Designing a nanobody against a Nitrospirota cyclase

The target is a cyclase from Nitrospirota, possibly a single domain of it: MDMPTYMLMRLKVRDFFTWKKIYDTQLMKRIEVGLIEKYLFQGTDDTTEVTILYQAKDLARARAFSASPELRERMEKAGVVKGPEIYFLNSYSEAVAMASGF

The starting nanobody, numbered sequentially rather than by an antibody scheme: QVQLVESGGGLVQAGGSLRLSCAASGITSSIDATGWYRQAPGKERELVAGIVTSNGAAYYADSVKGRFTISRDNAKNTVYLQMNSLKPEDTAVYYCAAVDLRRNGLRYWGQGTQVTVSS

A model of the two together, with the target as the first chain:
Amino acid sequence: MDMPTYMLMRLKVRDFFTWKKIYDTQLMKRIEVGLIEKYLFQGTDDTTEVTILYQAKDLARARAFSASPELRERMEKAGVVKGPEIYFLNSYSEAVAMASGF
Amino acid sequence: QVQLVESGGGLVQAGGSLRLSCAASGITSSIDATGWYRQAPGKERELVAGIVTSNGAAYYADSVKGRFTISRDNAKNTVYLQMNSLKPEDTAVYYCAAVDLRRNGLRYWGQGTQVTVSS
Repeated sequence: MDMPTYMLMRLKVRDFFTWKKIYDTQLMKRIEVGLIEKYLFQGTDDTTEVTILYQAKDLARARAFSASPELRERMEKAGVVKGPEIYFLNSYSEAVAMASGF
Repeated sequence: QVQLVESGGGLVQAGGSLRLSCAASGITSSIDATGWYRQAPGKERELVAGIVTSNGAAYYADSVKGRFTISRDNAKNTVYLQMNSLKPEDTAVYYCAAVDLRRNGLRYWGQGTQVTVSS
């Protein structure tokens, strides 16, 4: 039984709605690499600051995708001006719950 | 629970056109996106095109951009793949898949339809 792994991505975009249109076209591609969006956040003081939390169902594919020229190209076309900053994360709280919460 | 049935495959000359259909039944309100995949003999199944149910945003693989068009008829719960300017390398079994994001991206698959493009 694999513990849930997550990918956090932070970026700044030129225009949120232009970026969101292109982002939405990539839904099926994200599924291919095992990335399931859990939250899409905008900064409370700046809606062009975007943070996304994914569950990563296939860590190896997600790592390869995050490093791919394809992603870099999509980010440039979508108007990303800073980032992406990408972090792969384990859920400490879920790990503790599984180890102790019968 | 979603069932998918593909149709529209067949044999066509290079440069020709085909239109594939993917009819969905069952709990179709759970479908967040529908995609077309293809698998040629000895190759891995690859995503060709996809469409988001809520807003119609469409994805295309680079190899088919400008030649294939994905669309959805909401009233019929049917997704279409219009394939133009077909090439022999488009020969494959084409599968549709529906995605339920509430179930961690669970995919429901159709049985596939053969597309053969002769030179």

All structures and effects on binding below are a model's predictions, and none has been measured.

1. The binder's CDR2 residues A58 and Y59 respectively graze target T25 and pack on Q26. In CDR3, L101 packs on target L27, while R107 contacts I31 and forms a salt bridge with E32. What does A58→P/Y59→Q/L101→F/R107→K do? Result: It is predicted to be severely damaging. No reliable binding pose emerges, and the four replacements cannot be judged separately.

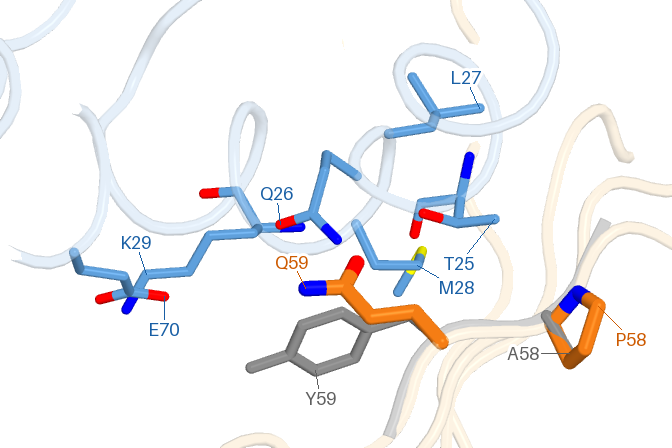
Y59→Q and A58→P near target T25, Q26 and K29, with old side chains gray, new ones orange and target residues blue. Here and below, any dashes link polar atoms that lie close in one sampled model; the description keeps to bonds found in a majority of the models.

2. The binder's G35, in CDR1, only brushes target M28, and L101 rests on L27. How does G35→S/L101→M fare? Result: Binding is predicted to weaken greatly, with no dependable pose. Either giving position 35 a side chain or exchanging branched leucine for flexible methionine could be responsible.

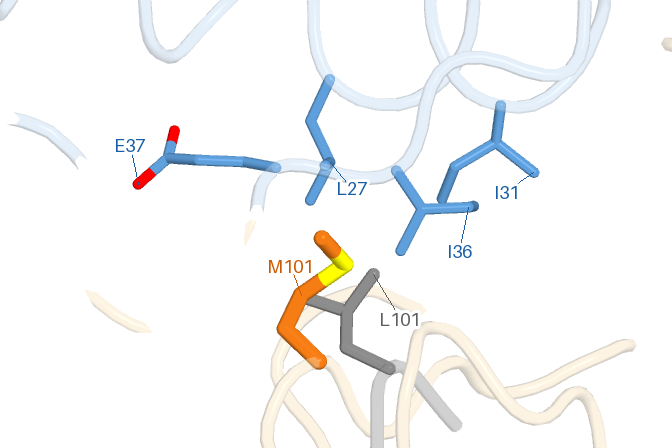
L101→M with target L27, I31 and I36.

3. The binder's Y59 lies against Q26 on the target's helix. What happens with Y59→W? Result: The replacement is predicted to be advantageous, and this mutant becomes the best design so far. W59 packs on target T25 and K29, its broader ring probably covering more of the helix.

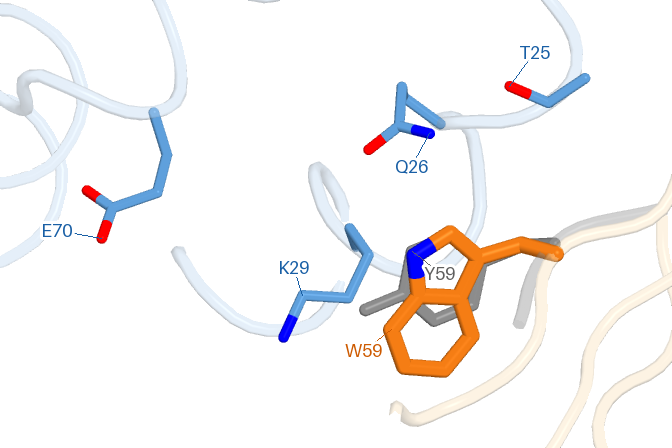
Y59→W with target T25, Q26 and K29.

4. The binder's L101 now lightly touches target L27, I31, I36 and K38. What is the effect of L101→P? Result: It is predicted to be very harmful, leaving no credible pose. Such light contacts hardly explain the loss; proline may force CDR3 into an unsuitable shape.

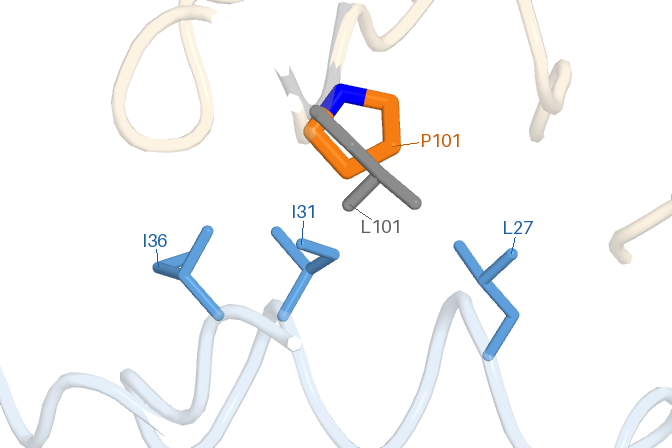
L101→P with target L27, I31 and I36.

5. The binder's N104, in CDR3, hydrogen-bonds to target K38 and makes both packing contact and a backbone hydrogen bond with K57. R107 contacts target I31 and pairs with E32. How does N104→E/R107→E compare? Result: The pair is predicted to strengthen binding and is carried forward. E104 keeps the backbone bond and adds a salt bridge to K57, while E107 has no lasting target contact. The binder's L101 and R103 gain backbone hydrogen bonds to target K38. Negative charge plausibly suits these two lysines, though neither replacement is tested alone.

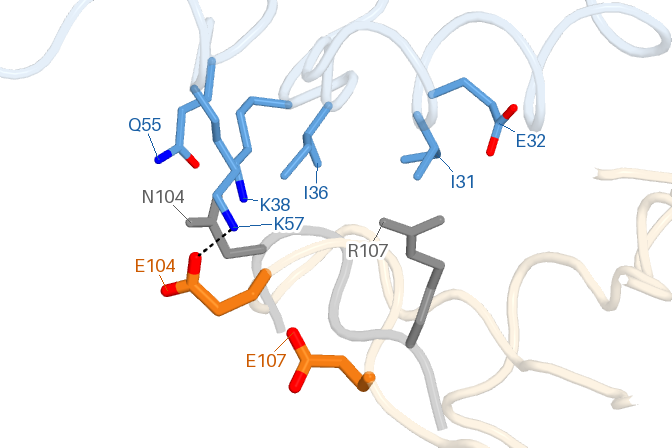
N104→E and R107→E with target I31, E32, K38 and K57.

6. The binder's E104 holds target K57 through a salt bridge and a backbone hydrogen bond. What does shortening it, E104→D, do? Result: This is predicted to be tolerated, with no clear gain, so E104 stays. Aspartate loses the backbone bond but keeps the salt bridge, suggesting that either acid can reach the lysine.

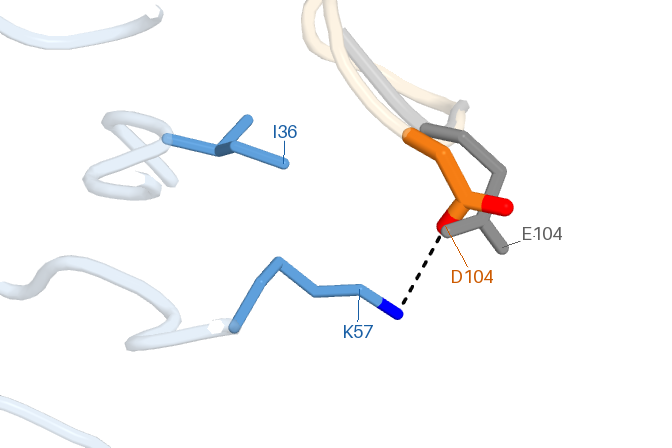
E104→D with target I36 and K57.

7. The binder's G35 grazes target M28, and N55 in CDR2 hydrogen-bonds to D24. L101 packs on target I36 and, like R103, makes a backbone hydrogen bond to K38. What follows from G35→N/N55→K/L101→K/R103→Q? Result: The mutant is predicted to weaken binding sharply and has no convincing pose. Lysine at 101 would put a positive charge beside hydrophobic residues and target K38, one of several possible causes.

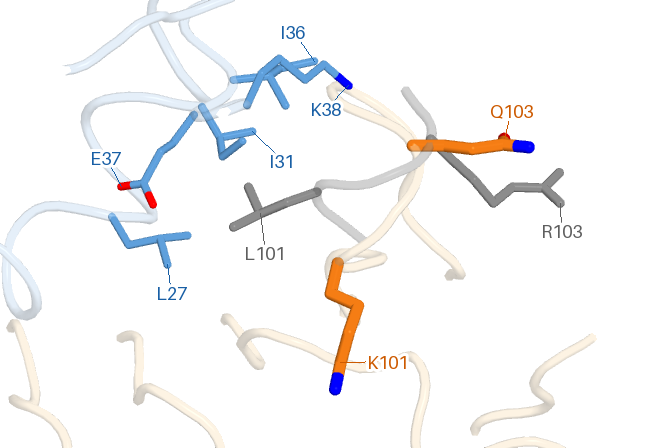
L101→K and R103→Q with target L27, I31, I36 and K38.

8. The binder's D100, in CDR3, has no steady target contact, while E104 pairs with target K57. How does D100→S/E104→D fare? Result: It is predicted to be harmful and is set aside. S100 also stays clear of the target. D104 shifts its salt bridge to K38, and the binder's L101 and R103 lose their backbone bonds to that lysine. Since E104→D alone is neutral, the serine or the combination probably rearranges the loop.

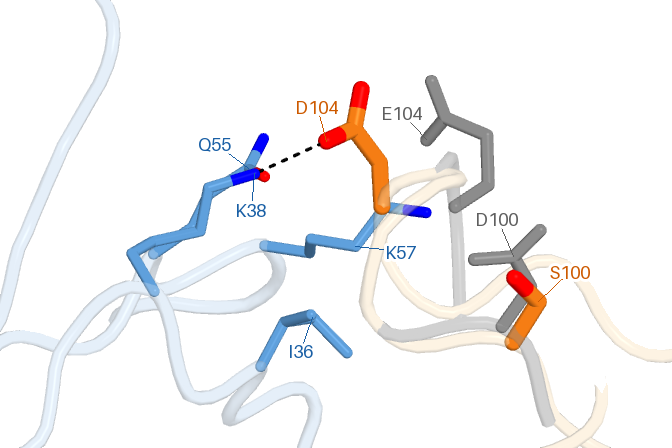
E104→D and D100→S with target I36, K38 and K57.

9. The binder's V52, in CDR2, packs on target D24 and L27. What does V52→M do? Result: Binding is predicted to weaken, so valine remains. Methionine touches the same two residues, but the binder's A33 loses its packing on L27. The longer side chain may hold that part of the binder away from the helix.

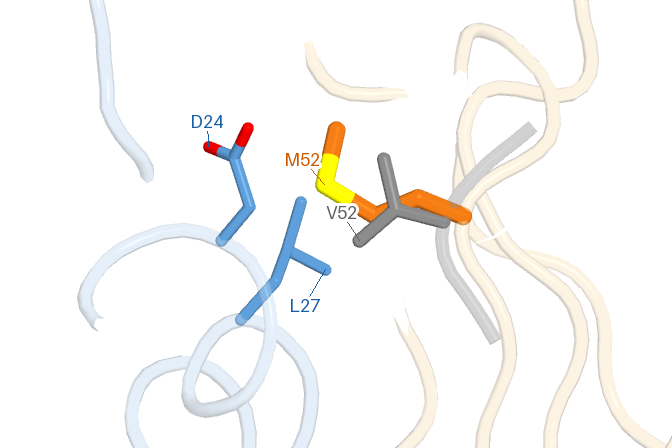
V52→M with target D24 and L27.

10. The binder's G35 sits near target M28, while L101 packs on I36 and bonds to K38 through the backbone. What happens with G35→L/L101→V? Result: The combination is predicted to be highly damaging, and no trustworthy pose is found. Leucine may crowd M28, or valine may fit the hydrophobic patch poorly.

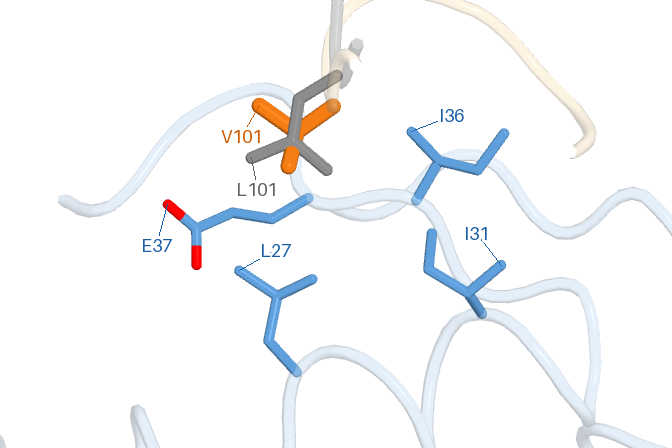
L101→V with target L27, I31 and I36.

11. The binder's G35 and CDR2 residue G50 skim target M28, A58 skims T25, and E104 pairs with K57. How does G35→Y/G50→P/A58→T/E104→N compare? Result: It is predicted to be very harmful, and the binder docks differently. Y35 packs on target I31, P50 on M28 and I31, and N104 on Y39, with a backbone bond to K38. Filling the space left by the two glycines may prevent the earlier fit.

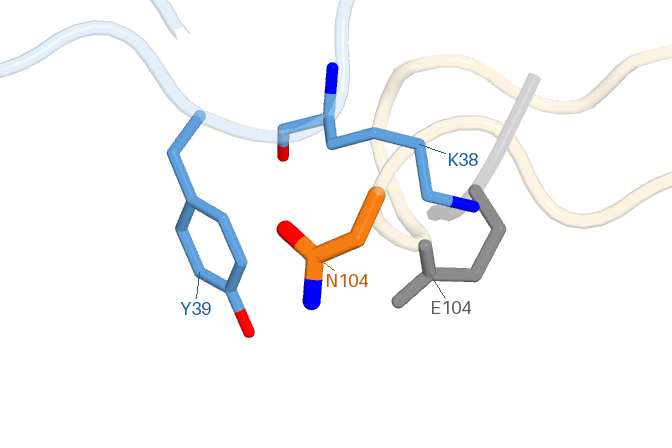
E104→N with target K38 and Y39.

12. The binder's W59 packs on target K29, E104 pairs with K57, and neither D100 nor E107 has a steady target contact. What does W59→Y/D100→S/E104→D/E107→Y do? Result: This mutant is predicted to be helpful and becomes the best design so far. Y59 stays on target K29, Y107 packs on I31, and D104 forms a salt bridge with K38 and a backbone bond with K57. The binder's A33 and framework residues Y37 and L47 also shift their packing along the helix. The replacements at 100 and 104 are unfavorable as a pair in mutant 8, so one or both tyrosines apparently make the difference, perhaps by covering I31.

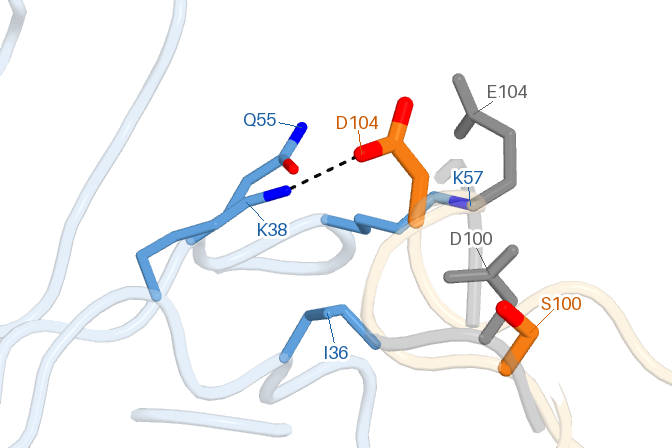
E104→D and D100→S with target I36, K38, Q55 and K57.

13. The binder's D104 engages target K38 and K57, and Y107 rests on I31. What is the effect of D104→G/Y107→F? Result: It is predicted to be harmless but no improvement, and is not kept. G104 retains the backbone bond to K57, and F107 still packs on I31. Neither the salt bridge nor the tyrosine hydroxyl appears essential here.

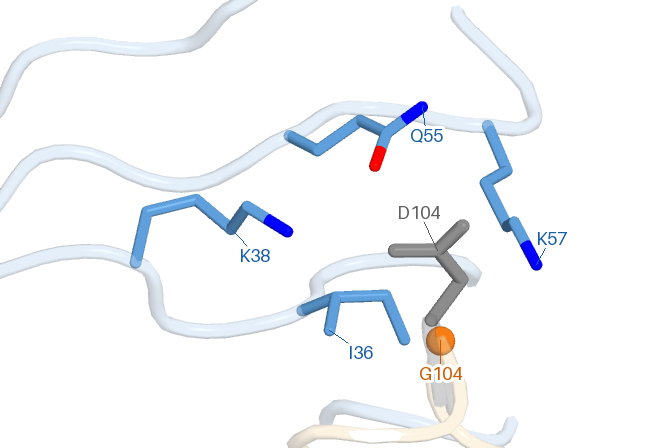
D104→G with target I36, K38 and K57.

14. In the best design so far, the binder's L101 packs on target L27 and I31. How does L101→P fare in this setting? Result: Binding is again predicted to weaken drastically, with no reliable pose. Proline probably both constrains the loop and fails to replace leucine's hydrophobic reach.

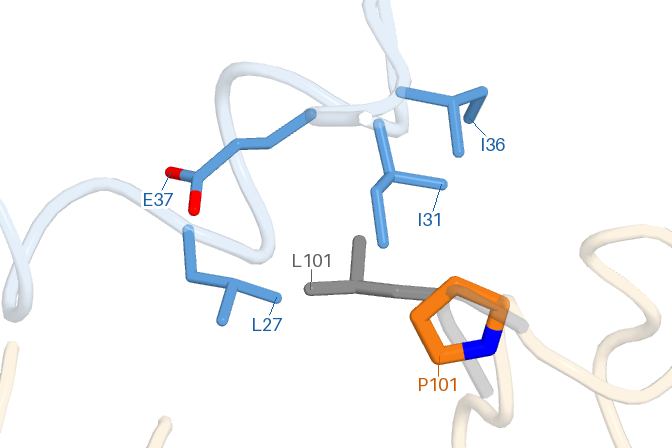
L101→P with target L27, I31, I36 and E37.

15. The binder's A57, in CDR2, nestles against target K21, D24 and T25, while Y59 packs on K29. What follows from A57→N/Y59→S? Result: The pair is predicted to be severely damaging. The binder adopts another pose, with N57 merely brushing target L27 and E37, and S59 contacting L27 and hydrogen-bonding to the backbone of D24. Asparagine may be too large for alanine's niche, or serine too small to replace the ring.

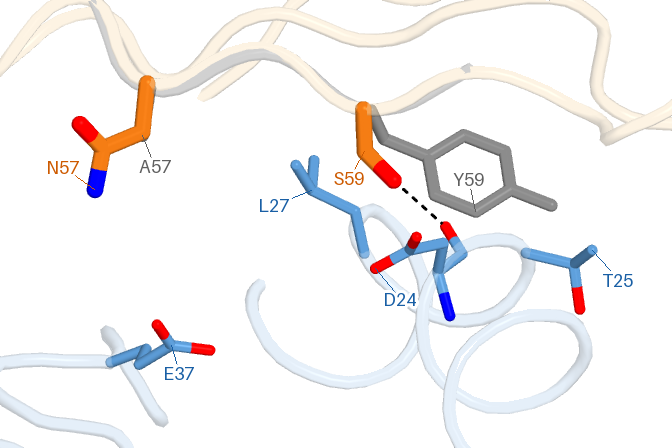
Y59→S and A57→N with target D24, T25, L27 and E37.

16. The binder's G56 in CDR2 grazes target K21. In CDR3, V99 packs on target M28 and I31, L101 packs on L27 and I31, and G105 skims I31 and I36. What does G56→D/V99→A/L101→V/G105→L do? Result: The mutant is predicted to be very harmful and yields no dependable pose. Shrinking two hydrophobic side chains around I31 is a plausible cause, as is losing either glycine.

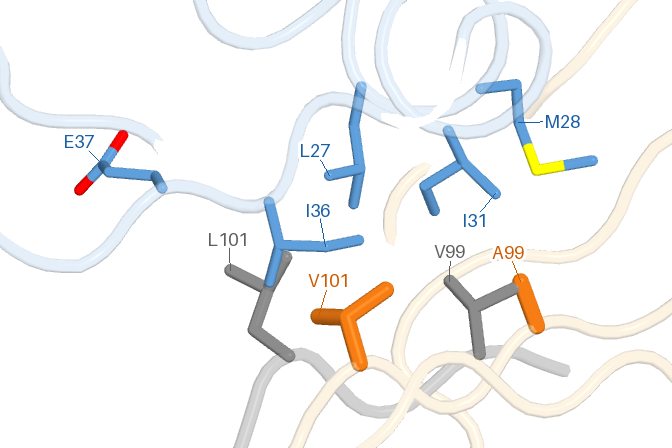
L101→V and V99→A with target L27, M28 and I31.

17. The binder's G105 makes only slight contact with target I31 and I36. What happens with G105→F alone? Result: It is predicted to weaken binding greatly. F105 finds no steady contact, while the binder's V52 leaves target D24, V99 leaves M28, and D104 loses its salt bridge to K38. The loop seems to need glycine's small size or backbone freedom.

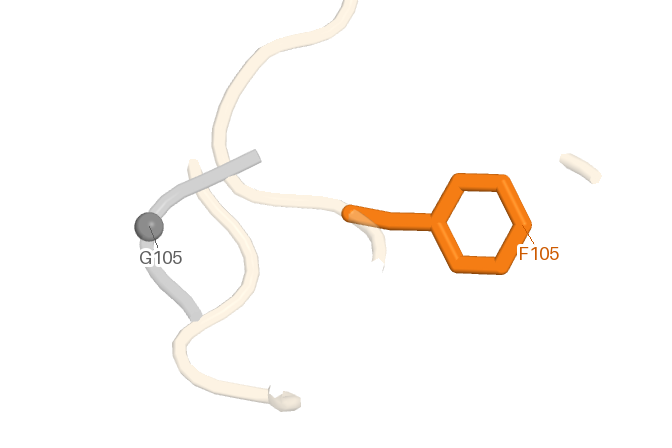
G105→F, with no target residues drawn.

18. The binder's T34, in CDR1, brushes target M28, and Y59 lies on K29. How does T34→Y/Y59→G compare? Result: It is predicted to be highly damaging. The pose shifts, with Y34 still only grazing target M28 and G59 grazing L27. The binder's Y37 loses its hold on target E32, and V99 comes off M28. Removing the ring at 59 may let the helix slip, although Y34 could contribute.

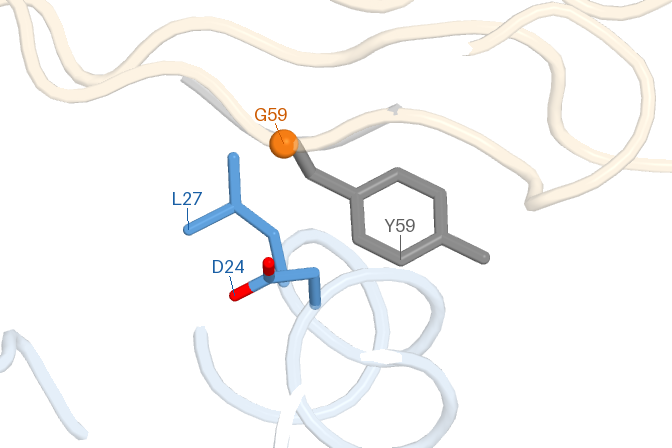
Y59→G with target D24 and L27.

The best design overall is mutant 12, which differs from the start by D100→S/N104→D/R107→Y. Its interface is modelled with confidence, and it is predicted to bind much more strongly than the starting nanobody.

Its sequence is: QVQLVESGGGLVQAGGSLRLSCAASGITSSIDATGWYRQAPGKERELVAGIVTSNGAAYYADSVKGRFTISRDNAKNTVYLQMNSLKPEDTAVYYCAAVSLRRDGLYYWGQGTQVTVSS

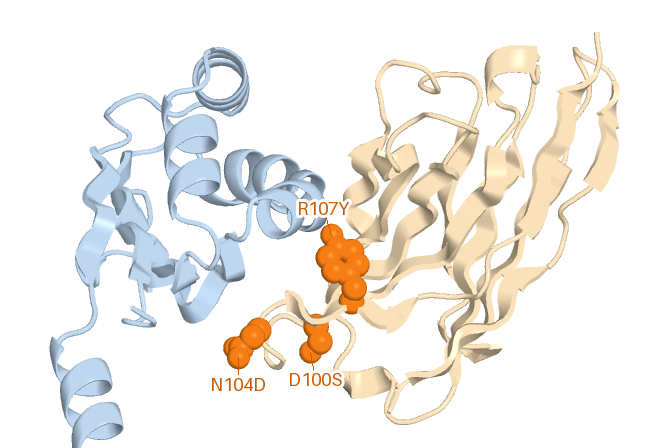
The final complex, with the target pale blue, the binder pale orange and side chains that differ from the start as orange spheres.

The predictions favor a binder that covers the target's hydrophobic L27, M28 and I31 with well-fitted nonpolar side chains: A33, L47, V52, V99, L101 and an aromatic ring at 107. Around this patch, the binder's N55 and Y37 hydrogen-bond to target D24 and E32, small A57 fits against K21, D24 and T25, and tyrosine or tryptophan at 59 lies on K29. An acid at binder position 104 suits target K38 and K57, although a glycine mutant that keeps the backbone bond to K57 does about as well.

The predictions disfavor proline at binder position 101, methionine at 52 and bulk at 105. Every mutant that replaces L101 or G35, or removes the ring at 59, is predicted to bind far more weakly. Most of those carry other replacements too, so keeping these features is a precaution rather than a proven requirement.